Side-chain substitutions in an antibody against a DUF3892 protein

The target, a DUF3892 domain-containing protein from Clostridiaceae: MSENSTRTIVGVIKDSNDEIEAYKLDSGEILEKEQAISLAKEGEISGVQVSTSRKGEKYLRSYPDGTKKNNLDNLPEIE

The starting antibody Fv: VH: EVQLVESGGGLVQPGGSLRLSCAASGFTFSKYTIHWVRQAPGKGLEWVAAINVKRGTTYYADSVKGRFTISADTSKNTAYLQMNSLRAEDTAVYYCSRRFRIRSLDVWGQGTLVTVSS VL: DIQMTQSPSSLSASVGDRVTITCRASQDIYNLLAWYQQKPGKAPKLLIYSASTLHSGVPSRFSGSRSGTDFTLTISSLQPEDFATYYCQQGLTNLLTFGQGTKVEIK

Modelled complex:
């Protein structure tokens, strides 16, 4: 069975303020935001980059597509 | 400092109604999801309902859907559980709780007892 | 519906013992599981969330682990204050489900 060399984000869990608090990988792993940022910094997650908010907080962002919105917000929420 | 306090429990006849309150203090109420969880005497915990206060979105266990209504009043930092068409099996201590990370519940009130008996 | 089955329903142990409580989910819930402690007449207290993450202020003798749909709460060295009933809770959806509880009694 071949194994992917990188992981892809396929879902999210949002907090009560509609902000992402965790990511689901295509492997089925659920990573809290800080864990996902760490893996992304190491190049372990394809299609994302680590960005810094105006308040200095790090977060994951899909590659730029000409909008200011984070396309990860459009992923299905785990239910 | 972070606190939830339930009130409104009591004795009620089958078919009756009761409204529970969950007063919040020490945190920004409008940024949280509030849950109701009940525990029948000598039994385990049973989730009942939830409200995302910011969005107004509500969720109900099948056992109470259509009979109970959860709501919130941000001006009073209070969530409510309106219980109609009460049955004996609704007898329980009712706790309110606050959503923490990844759908866990970190802050719980002391509970309020609801007794449904003829 | 996601069912959470705890075992054992009760156990007795001595101070200093290693205690293990298990919880099985009826379907894959990933690591979206929390553990609670409840003492008689008191509200539940969050111990662990995300299967293995200790909540603030919880003693390090408590730990959680996951193997597939089987989850374990371990108390490495049981203390007198650990006499309580323990509950697991799935958070896969906004419709939460608790296990039926495990009562831990001190010999």
């Amino acid at each position: 069975m071949s194994e992917n060399s990188t992981r892809t984000i396929v879902g999210v869990i949002k907090d009560s303020n509609d902000e992402i608090e965790a990511y689901k990988l295509d492997s089925g792993e659920i990573l809290e935001k800080e864990q996902a940022i760490s893996l992304a910094k190491e190049g372990e997650i394809s299609g994302v980059q680590v960005s810094t908010s105006r308040k200095g907080e790090k977060y994951l962002r899909s590659y730029p597509d000409g909008t200011k919105k984070n396309n990860l917000d459009n992923l299905p929420e785990i239910e | 400092e972070v606190q939830l306090v339930e009130s409104g429990g009591g004795l009620v006849q089958p078919g009756g109604s009761l409204r529970l309150s969950c007063a919040a203090s020490g945190f920004t109420f409008s940024k949280y999801t509030i849950h109701w969880v009940r525990q029948a005497p000598g039994k385990g915990l049973e989730w009942v309902a939830a409200i995302n206060v910011k969005r107004g979105t509500t969720y109900y266990a099948d056992s109470v859907k259509g009979r109970f209504t959860i709501s919130a009043d941000t001006s009073k930092n209070t969530a409510y559980l309106q219980m109609n068409s009460l049955r004996a099996e609704d007898t329980a201590v009712y706790y309110c709780s606050r959503r923490f990370r990844i759908r866990s519940l970190d802050v719980w009130g002391q509970g309020t007892l609801v007794t449904v008996s003829s | 519906d996601i069912q959470m089955t705890q075992s054992p329903s009760s156990l007795s142990a001595s101070v200093g013992d290693r205690v293990t409580i298990t919880c099985r989910a009826s379907q894959d819930i990933y690591n979206l599981l929390a553990w609670y402690q409840q003492k008689p007449g008191k509200a539940p207290k969050l111990l662990i969330y995300s299967a293995s993450t200790l909540h603030s202020g919880v003693p390090s003798r408590f730990s959680g682990s996951r193997s597939g749909t089987d989850f374990t709460l371990t108390i490495s060295s049981l203390q007198p204050e650990d006499f309580a009933t323990y509950y697991c809770q799935q958070g896969l959806t906004n419709l939460l489900t608790f296990g039926q509880g495990t009562k831990v009694e001190i010999k």

The site comprised a target loop from Asp15 to Asp18, strand residues including Ile13, Lys14, Glu21, Ile30 and Glu32, and the tail from Glu77 to Glu79. It was largely acidic, with some hydrophobic surface. All structures and outcomes here were computed, and no experiment backs the statements about binding.

Antibody residues carry H: or L: for the heavy or light chain and are numbered sequentially along each chain. Residues without a prefix belong to the target. Each mutant was made from, and compared with, the best design so far, called the parent.

Mutant 1. When the binder took on L:Leu92Phe, the predicted result was a large loss of binding. The leucine, in CDR-L3, had only grazed Ile78 and Glu79, and with phenylalanine no reliable complex could be modelled. A rigid ring may have been too bulky beside the target's tail, although there were no new contacts to confirm this. The parent was kept.

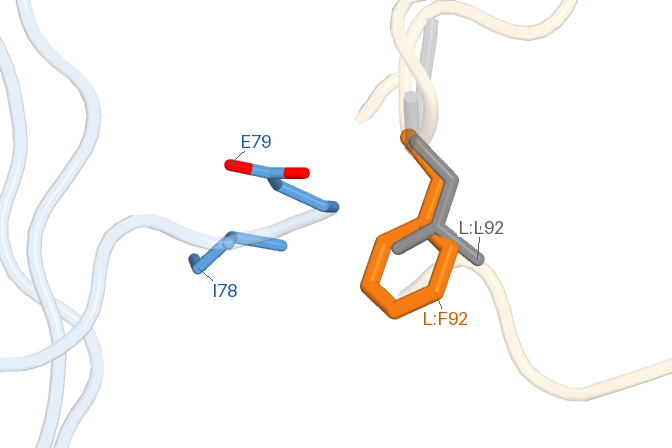
L:Leu92Phe laid onto the parent's pose near Ile78 and Glu79, with the old side chain gray, the new one orange and target residues blue. In every panel, a dashed line is a polar contact in that particular model; a bond that most other predictions lack is treated as absent in the text.

Mutant 2. The takeaway for H:Arg99Thr with L:Leu32Met was that predicted binding deteriorated sharply. In CDR-H3, the arginine had formed a salt bridge with Glu21 and a hydrogen bond to the Lys14 backbone. In CDR-L1, the leucine had rested against Ile13 and Ile30. Threonine lacks arginine's charge and reach, and methionine is more flexible than leucine, so either could have contributed. The mutant had no dependable binding pose, and both substitutions were dropped.

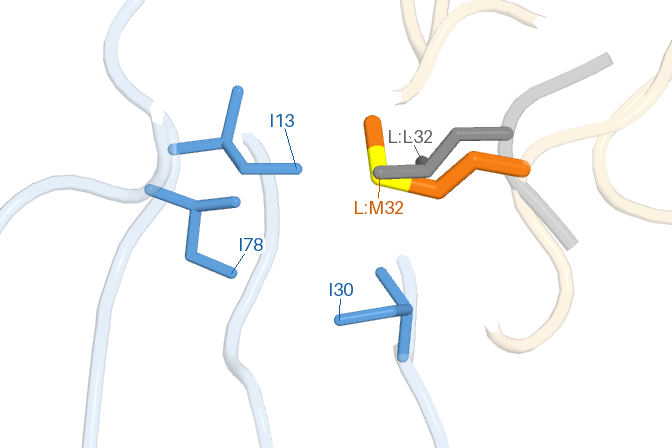
L:Leu32Met with target residues Ile13, Ile30 and Ile78.

Mutant 3. With the binder carrying H:Arg101Lys and L:Asn31Ile, its affinity was predicted to rise. In CDR-H3, the arginine's salt bridge to Glu32 gave way to a faint lysine contact with Glu21. In CDR-L1, a hydrogen bond from asparagine to the Ile30 backbone was replaced by isoleucine packing against that residue. Elsewhere, H:Lys31 lost its backbone hydrogen bond to Asn17, and H:Arg55 its packing against Asp18. Added hydrophobic contact might have outweighed these losses, but neither substitution was tested alone. This mutant became the parent.

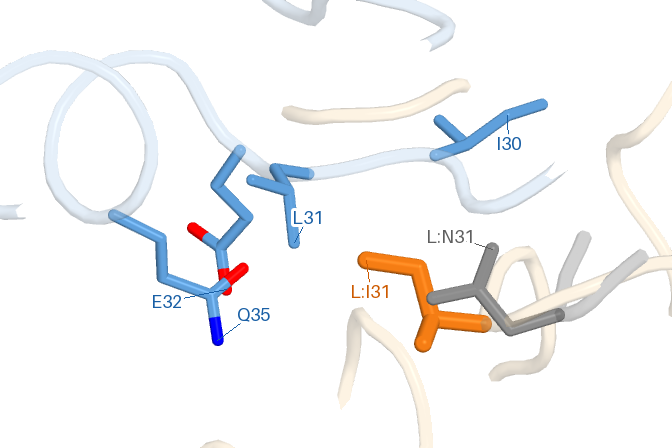
L:Asn31Ile with target residues Ile30, Leu31, Glu32 and Gln35.

Mutant 4. Owing to H:Arg55Gln, the modelled complex weakened. The CDR-H2 arginine had paired with Asp18, whereas glutamine only brushed Ser16 and Asp18. H:Lys54 also lost a hydrogen bond to the Asn17 backbone. H:Lys31 regained its bond to Asn17 and H:Arg103 gained a salt bridge to Glu77, but these did not compensate. A positive charge beside this acidic loop appeared to matter, and the arginine stayed.

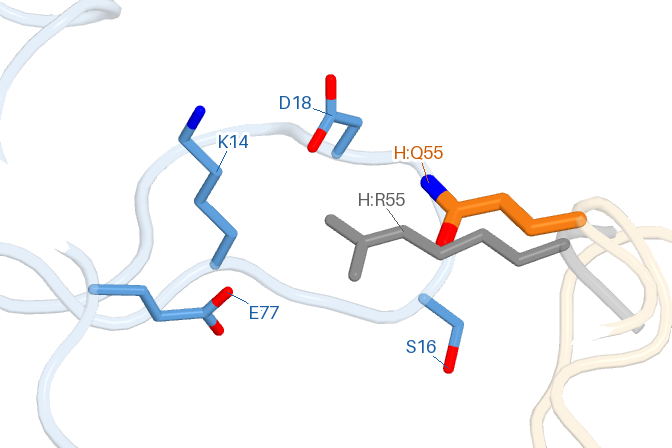
H:Arg55Gln with target residues Lys14, Ser16, Asp18 and Glu77.

Mutant 5. In terms of predicted binding, L:Leu32Arg made the binder far inferior to the parent. Leucine had covered Ile13 and Ile30, and with arginine no convincing pose emerged. Burying a charge against hydrophobic side chains is costly, which probably mattered more here than the target's overall acidity. Leucine was retained.

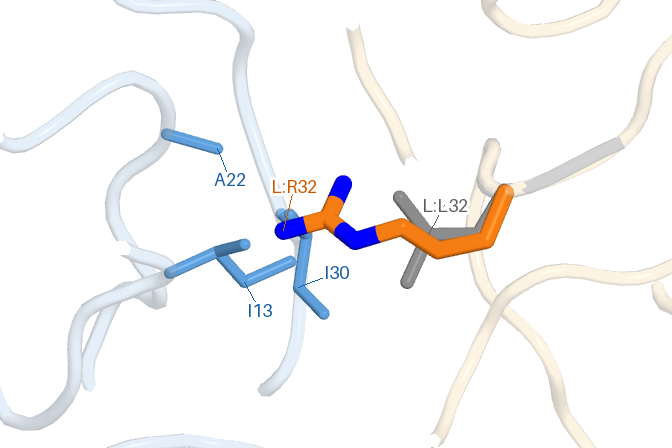
L:Leu32Arg laid onto the parent's pose near Ile13, Ala22 and Ile30.

Mutant 6. For the L:Tyr30Leu mutant, the predicted interaction with the target suffered. The CDR-L1 tyrosine had lain against Gly28 and Ile30, while leucine reached only Ile30. In the heavy chain, H:Lys54 lost a hydrogen bond to Asn17 as H:Lys31 gained one through its backbone. Leucine covered less of the strand, though that alone need not have caused the decline. The parent stood.

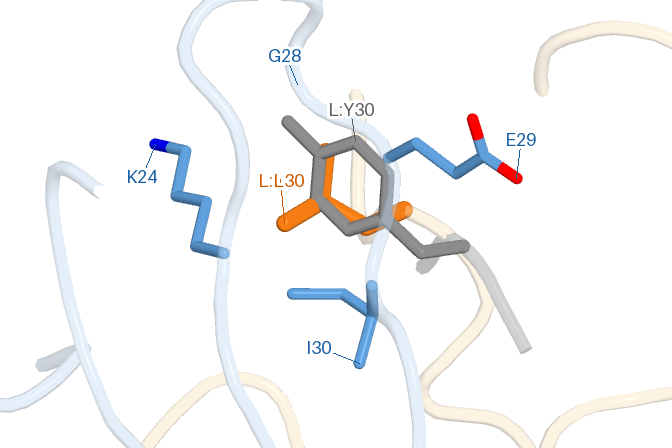
L:Tyr30Leu with target residues Lys24, Gly28, Glu29 and Ile30.

Mutant 7. When the binder took on H:Tyr32Leu, the result was a predicted improvement in binding. Both side chains at this CDR-H1 position made only marginal contact with Ser16. The one addition elsewhere was the approach of H:Arg55 to Lys14, a meeting of like charges that would normally be unfavorable. The contacts therefore did not explain the gain, and an effect on the shape of the binder's loops remained a conjecture. This mutant became the parent.

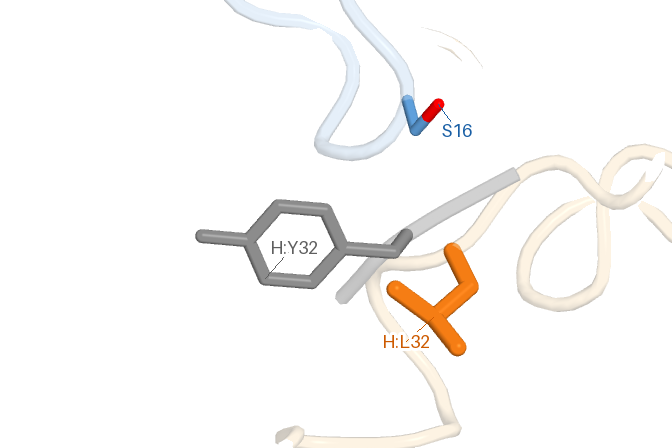
H:Tyr32Leu beside target residue Ser16.

Mutant 8. For H:Arg103Tyr, the takeaway was a steep fall in predicted binding. The CDR-H3 arginine had donated a hydrogen bond to the Ile78 backbone, and the tyrosine mutant could not be placed on the target with confidence. A long, flexible, positive side chain plausibly suited the acidic tail better than a neutral ring did. The substitution was discarded.

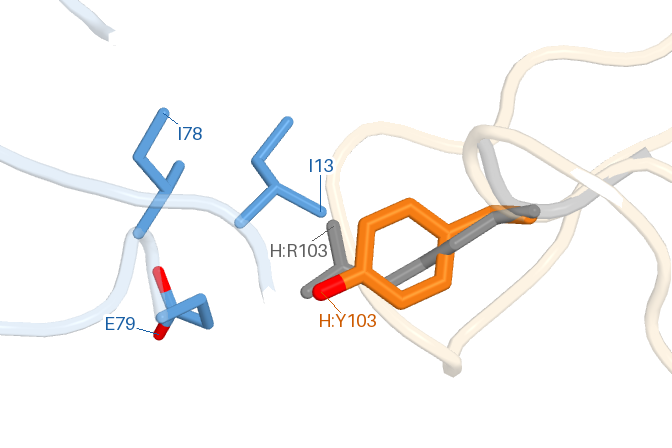
H:Arg103Tyr with target residues Ile13, Ile78 and Glu79.

Mutant 9. With L:Leu32Phe and L:Thr93Lys in the binder, its expected affinity fell greatly. Phenylalanine touched both Ile13 and Ile30, where leucine in this parent chiefly met Ile13. In CDR-L3, threonine had sat against Glu79, but lysine scarcely reached it despite the opposite charge. L:Asn94 lost its backbone-to-backbone hydrogen bond with Glu79, L:Tyr30 left Gly28, and H:Lys54 lost its bond to the Asn17 backbone. The larger side chains may have unsettled the fit, but their effects could not be separated. Neither was carried forward.

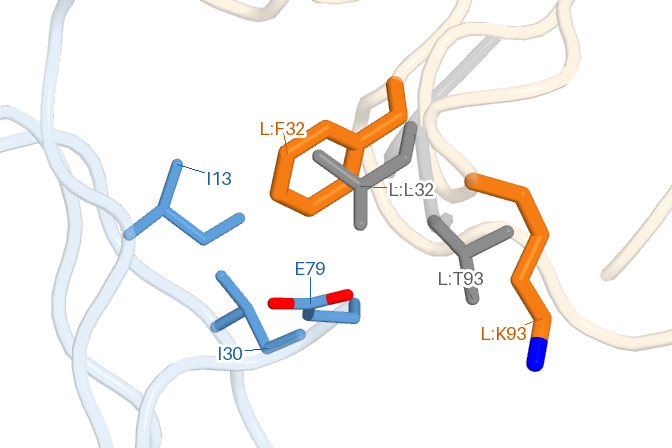
L:Leu32Phe and L:Thr93Lys with target residues Ile13, Ile30 and Glu79.

Mutant 10. After L:Tyr49His, the complex was predicted to stay about as strong as before. This framework tyrosine had merely skimmed Glu32, and histidine made no persistent contact with the target. The position seemed peripheral, with little to lose in the exchange. The parent remained in place.

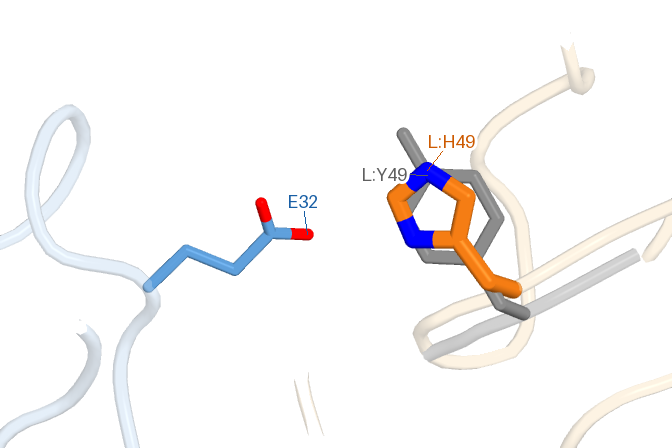
L:Tyr49His near target residue Glu32.

Mutant 11. As a predicted binder of the target, H:Arg99Gln was inferior to the parent. The salt bridge to Glu21 and the hydrogen bond to the Lys14 backbone both disappeared, leaving glutamine in light contact with Ser16. H:Ile102 also came away from Glu32. Unlike mutant 2, this one isolated the position, and it suggested that polarity could not replace arginine's charge and length. Arginine was kept.

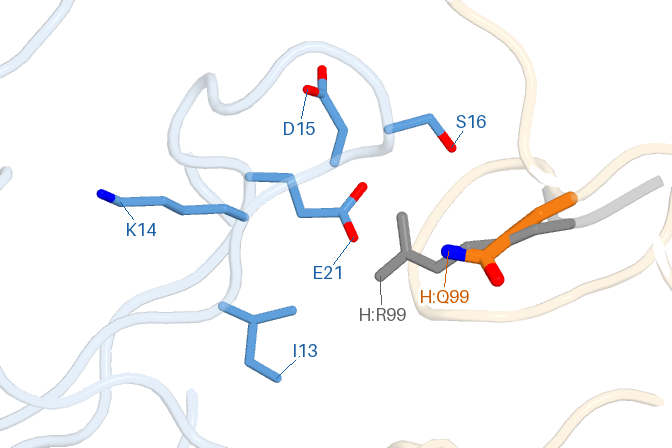
H:Arg99Gln with target residues Ile13, Lys14, Asp15, Ser16 and Glu21.

Mutant 12. With L:Tyr30Ile, the modelled interaction suffered badly. Isoleucine kept the contact with Ile30 and exchanged Gly28 for Lys24. H:Asn52 gained a hydrogen bond to the Ser16 backbone, H:Arg55 settled against Asp18, and H:Arg103 paired with Glu77. However, H:Lys54 lost its hydrogen bond to Asn17 and its salt bridge to Asp18, and H:Ile102 left Glu32. Such distant changes suggested that the whole binder had shifted, perhaps because the branched side chain fitted CDR-L1 poorly. The parent was retained.

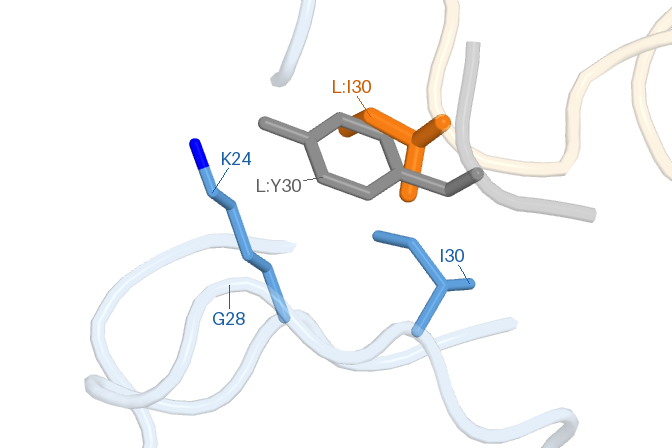
L:Tyr30Ile with target residues Lys24, Gly28 and Ile30.

Mutant 13. When the binder took on H:Lys31Asp, a loss of binding was predicted. Aspartate lay against Asn17 as the CDR-H1 lysine had. Yet H:Lys54 lost both its bond to the Asn17 backbone and its salt bridge to Asp18, and relief of the like-charge approach between H:Arg55 and Lys14 did not make up for this. A negative charge was probably unwelcome near a loop bearing Asp15 and Asp18. Lysine stayed.

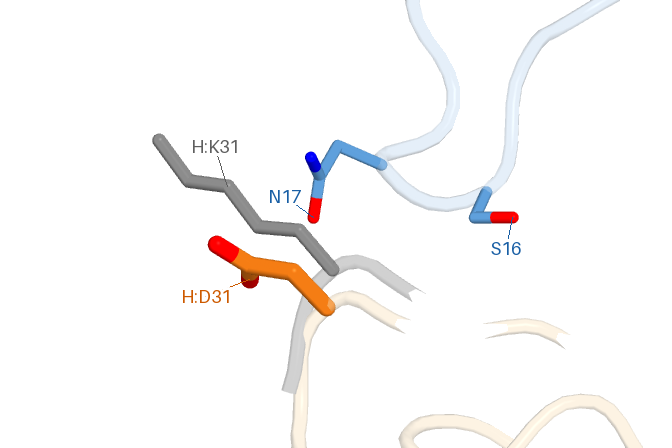
H:Lys31Asp with target residues Ser16 and Asn17.

Mutant 14. The takeaway for H:Arg103Phe was that computed binding deteriorated greatly. The hydrogen bond to the Ile78 backbone vanished, and the ring settled against Ile13. H:Ile102 gained contact with Ile13 but left Glu32, while L:Asn94 lost its backbone bond with Glu79. Together with mutant 8, this implied that aromatic packing was a poor trade for arginine's hold on the tail. The parent was unchanged.

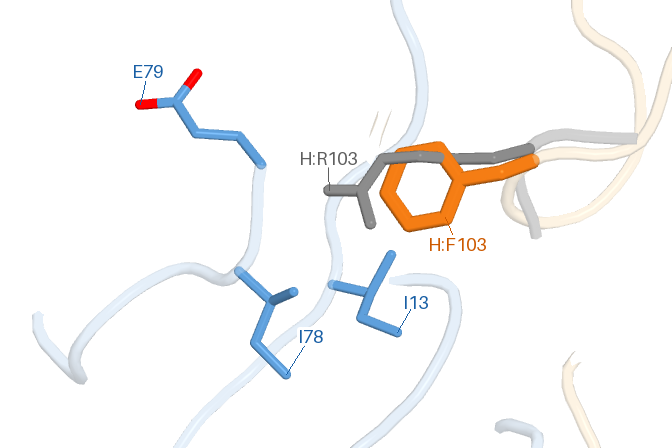
H:Arg103Phe with target residues Ile13, Ile78 and Glu79.

Mutant 15. With the binder carrying L:Tyr30Pro, its affinity was predicted to rise. Proline touched Ile30 but not Gly28, and Glu79 gained a hydrogen bond from H:Tyr59 while losing its backbone bond with L:Asn94. Leucine and isoleucine had also given up Gly28, so that contact could not explain the differing outcomes. Proline restricts the backbone and may have held CDR-L1 in a favorable shape. The substitution was carried forward.

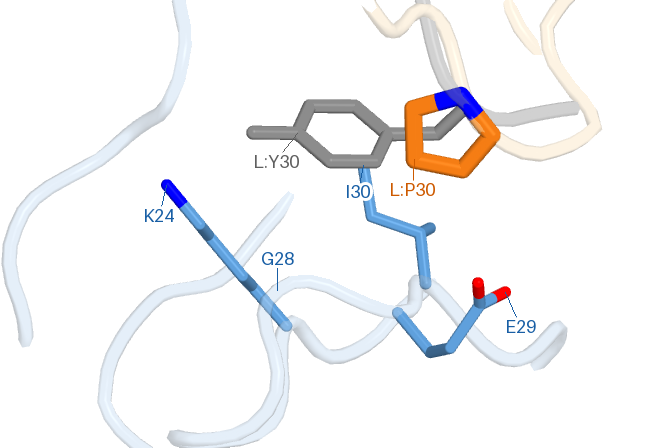
L:Tyr30Pro with target residues Lys24, Gly28, Glu29 and Ile30.

The best design overall combined H:Tyr32Leu, H:Arg101Lys, L:Tyr30Pro and L:Asn31Ile. It was predicted to bind far better than the starting antibody, with moderate confidence in the modelled interface.

Its sequence: VH: EVQLVESGGGLVQPGGSLRLSCAASGFTFSKLTIHWVRQAPGKGLEWVAAINVKRGTTYYADSVKGRFTISADTSKNTAYLQMNSLRAEDTAVYYCSRRFKIRSLDVWGQGTLVTVSS VL: DIQMTQSPSSLSASVGDRVTITCRASQDIPILLAWYQQKPGKAPKLLIYSASTLHSGVPSRFSGSRSGTDFTLTISSLQPEDFATYYCQQGLTNLLTFGQGTKVEIK

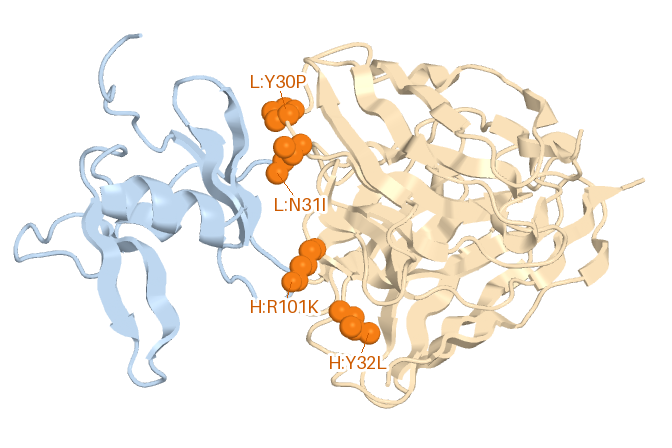
The final complex, with the target pale blue, the binder pale orange and the side chains that differ from the start as orange spheres.

For this target, the predictions favored long, positive side chains facing the acidic regions. H:Arg99 engaged Glu21 and the Lys14 backbone, H:Arg103 held the Ile78 backbone, and H:Arg55 finally paired with Asp18, Glu77 and Glu79. H:Lys31 lay against Asn17. The final model also drew on H:Thr33 at Ser16, H:Lys54 at Asn17 and Asp18, H:Ile102 at Glu21, L:Ser50 at Glu32 and L:Arg66 at Glu29, none of which was varied.

Over Ile13 and Ile30, the predictions favored compact, nonpolar residues: leucine at L:32 and proline at L:30, with isoleucine at L:31 supported only as part of a pair. Leucine was also preferred to tyrosine at H:32, for unclear reasons. The changes to avoid were glutamine at H:55 or H:99, aspartate at H:31, aromatic rings at H:103, phenylalanine at L:92, arginine at L:32, and leucine or isoleucine at L:30.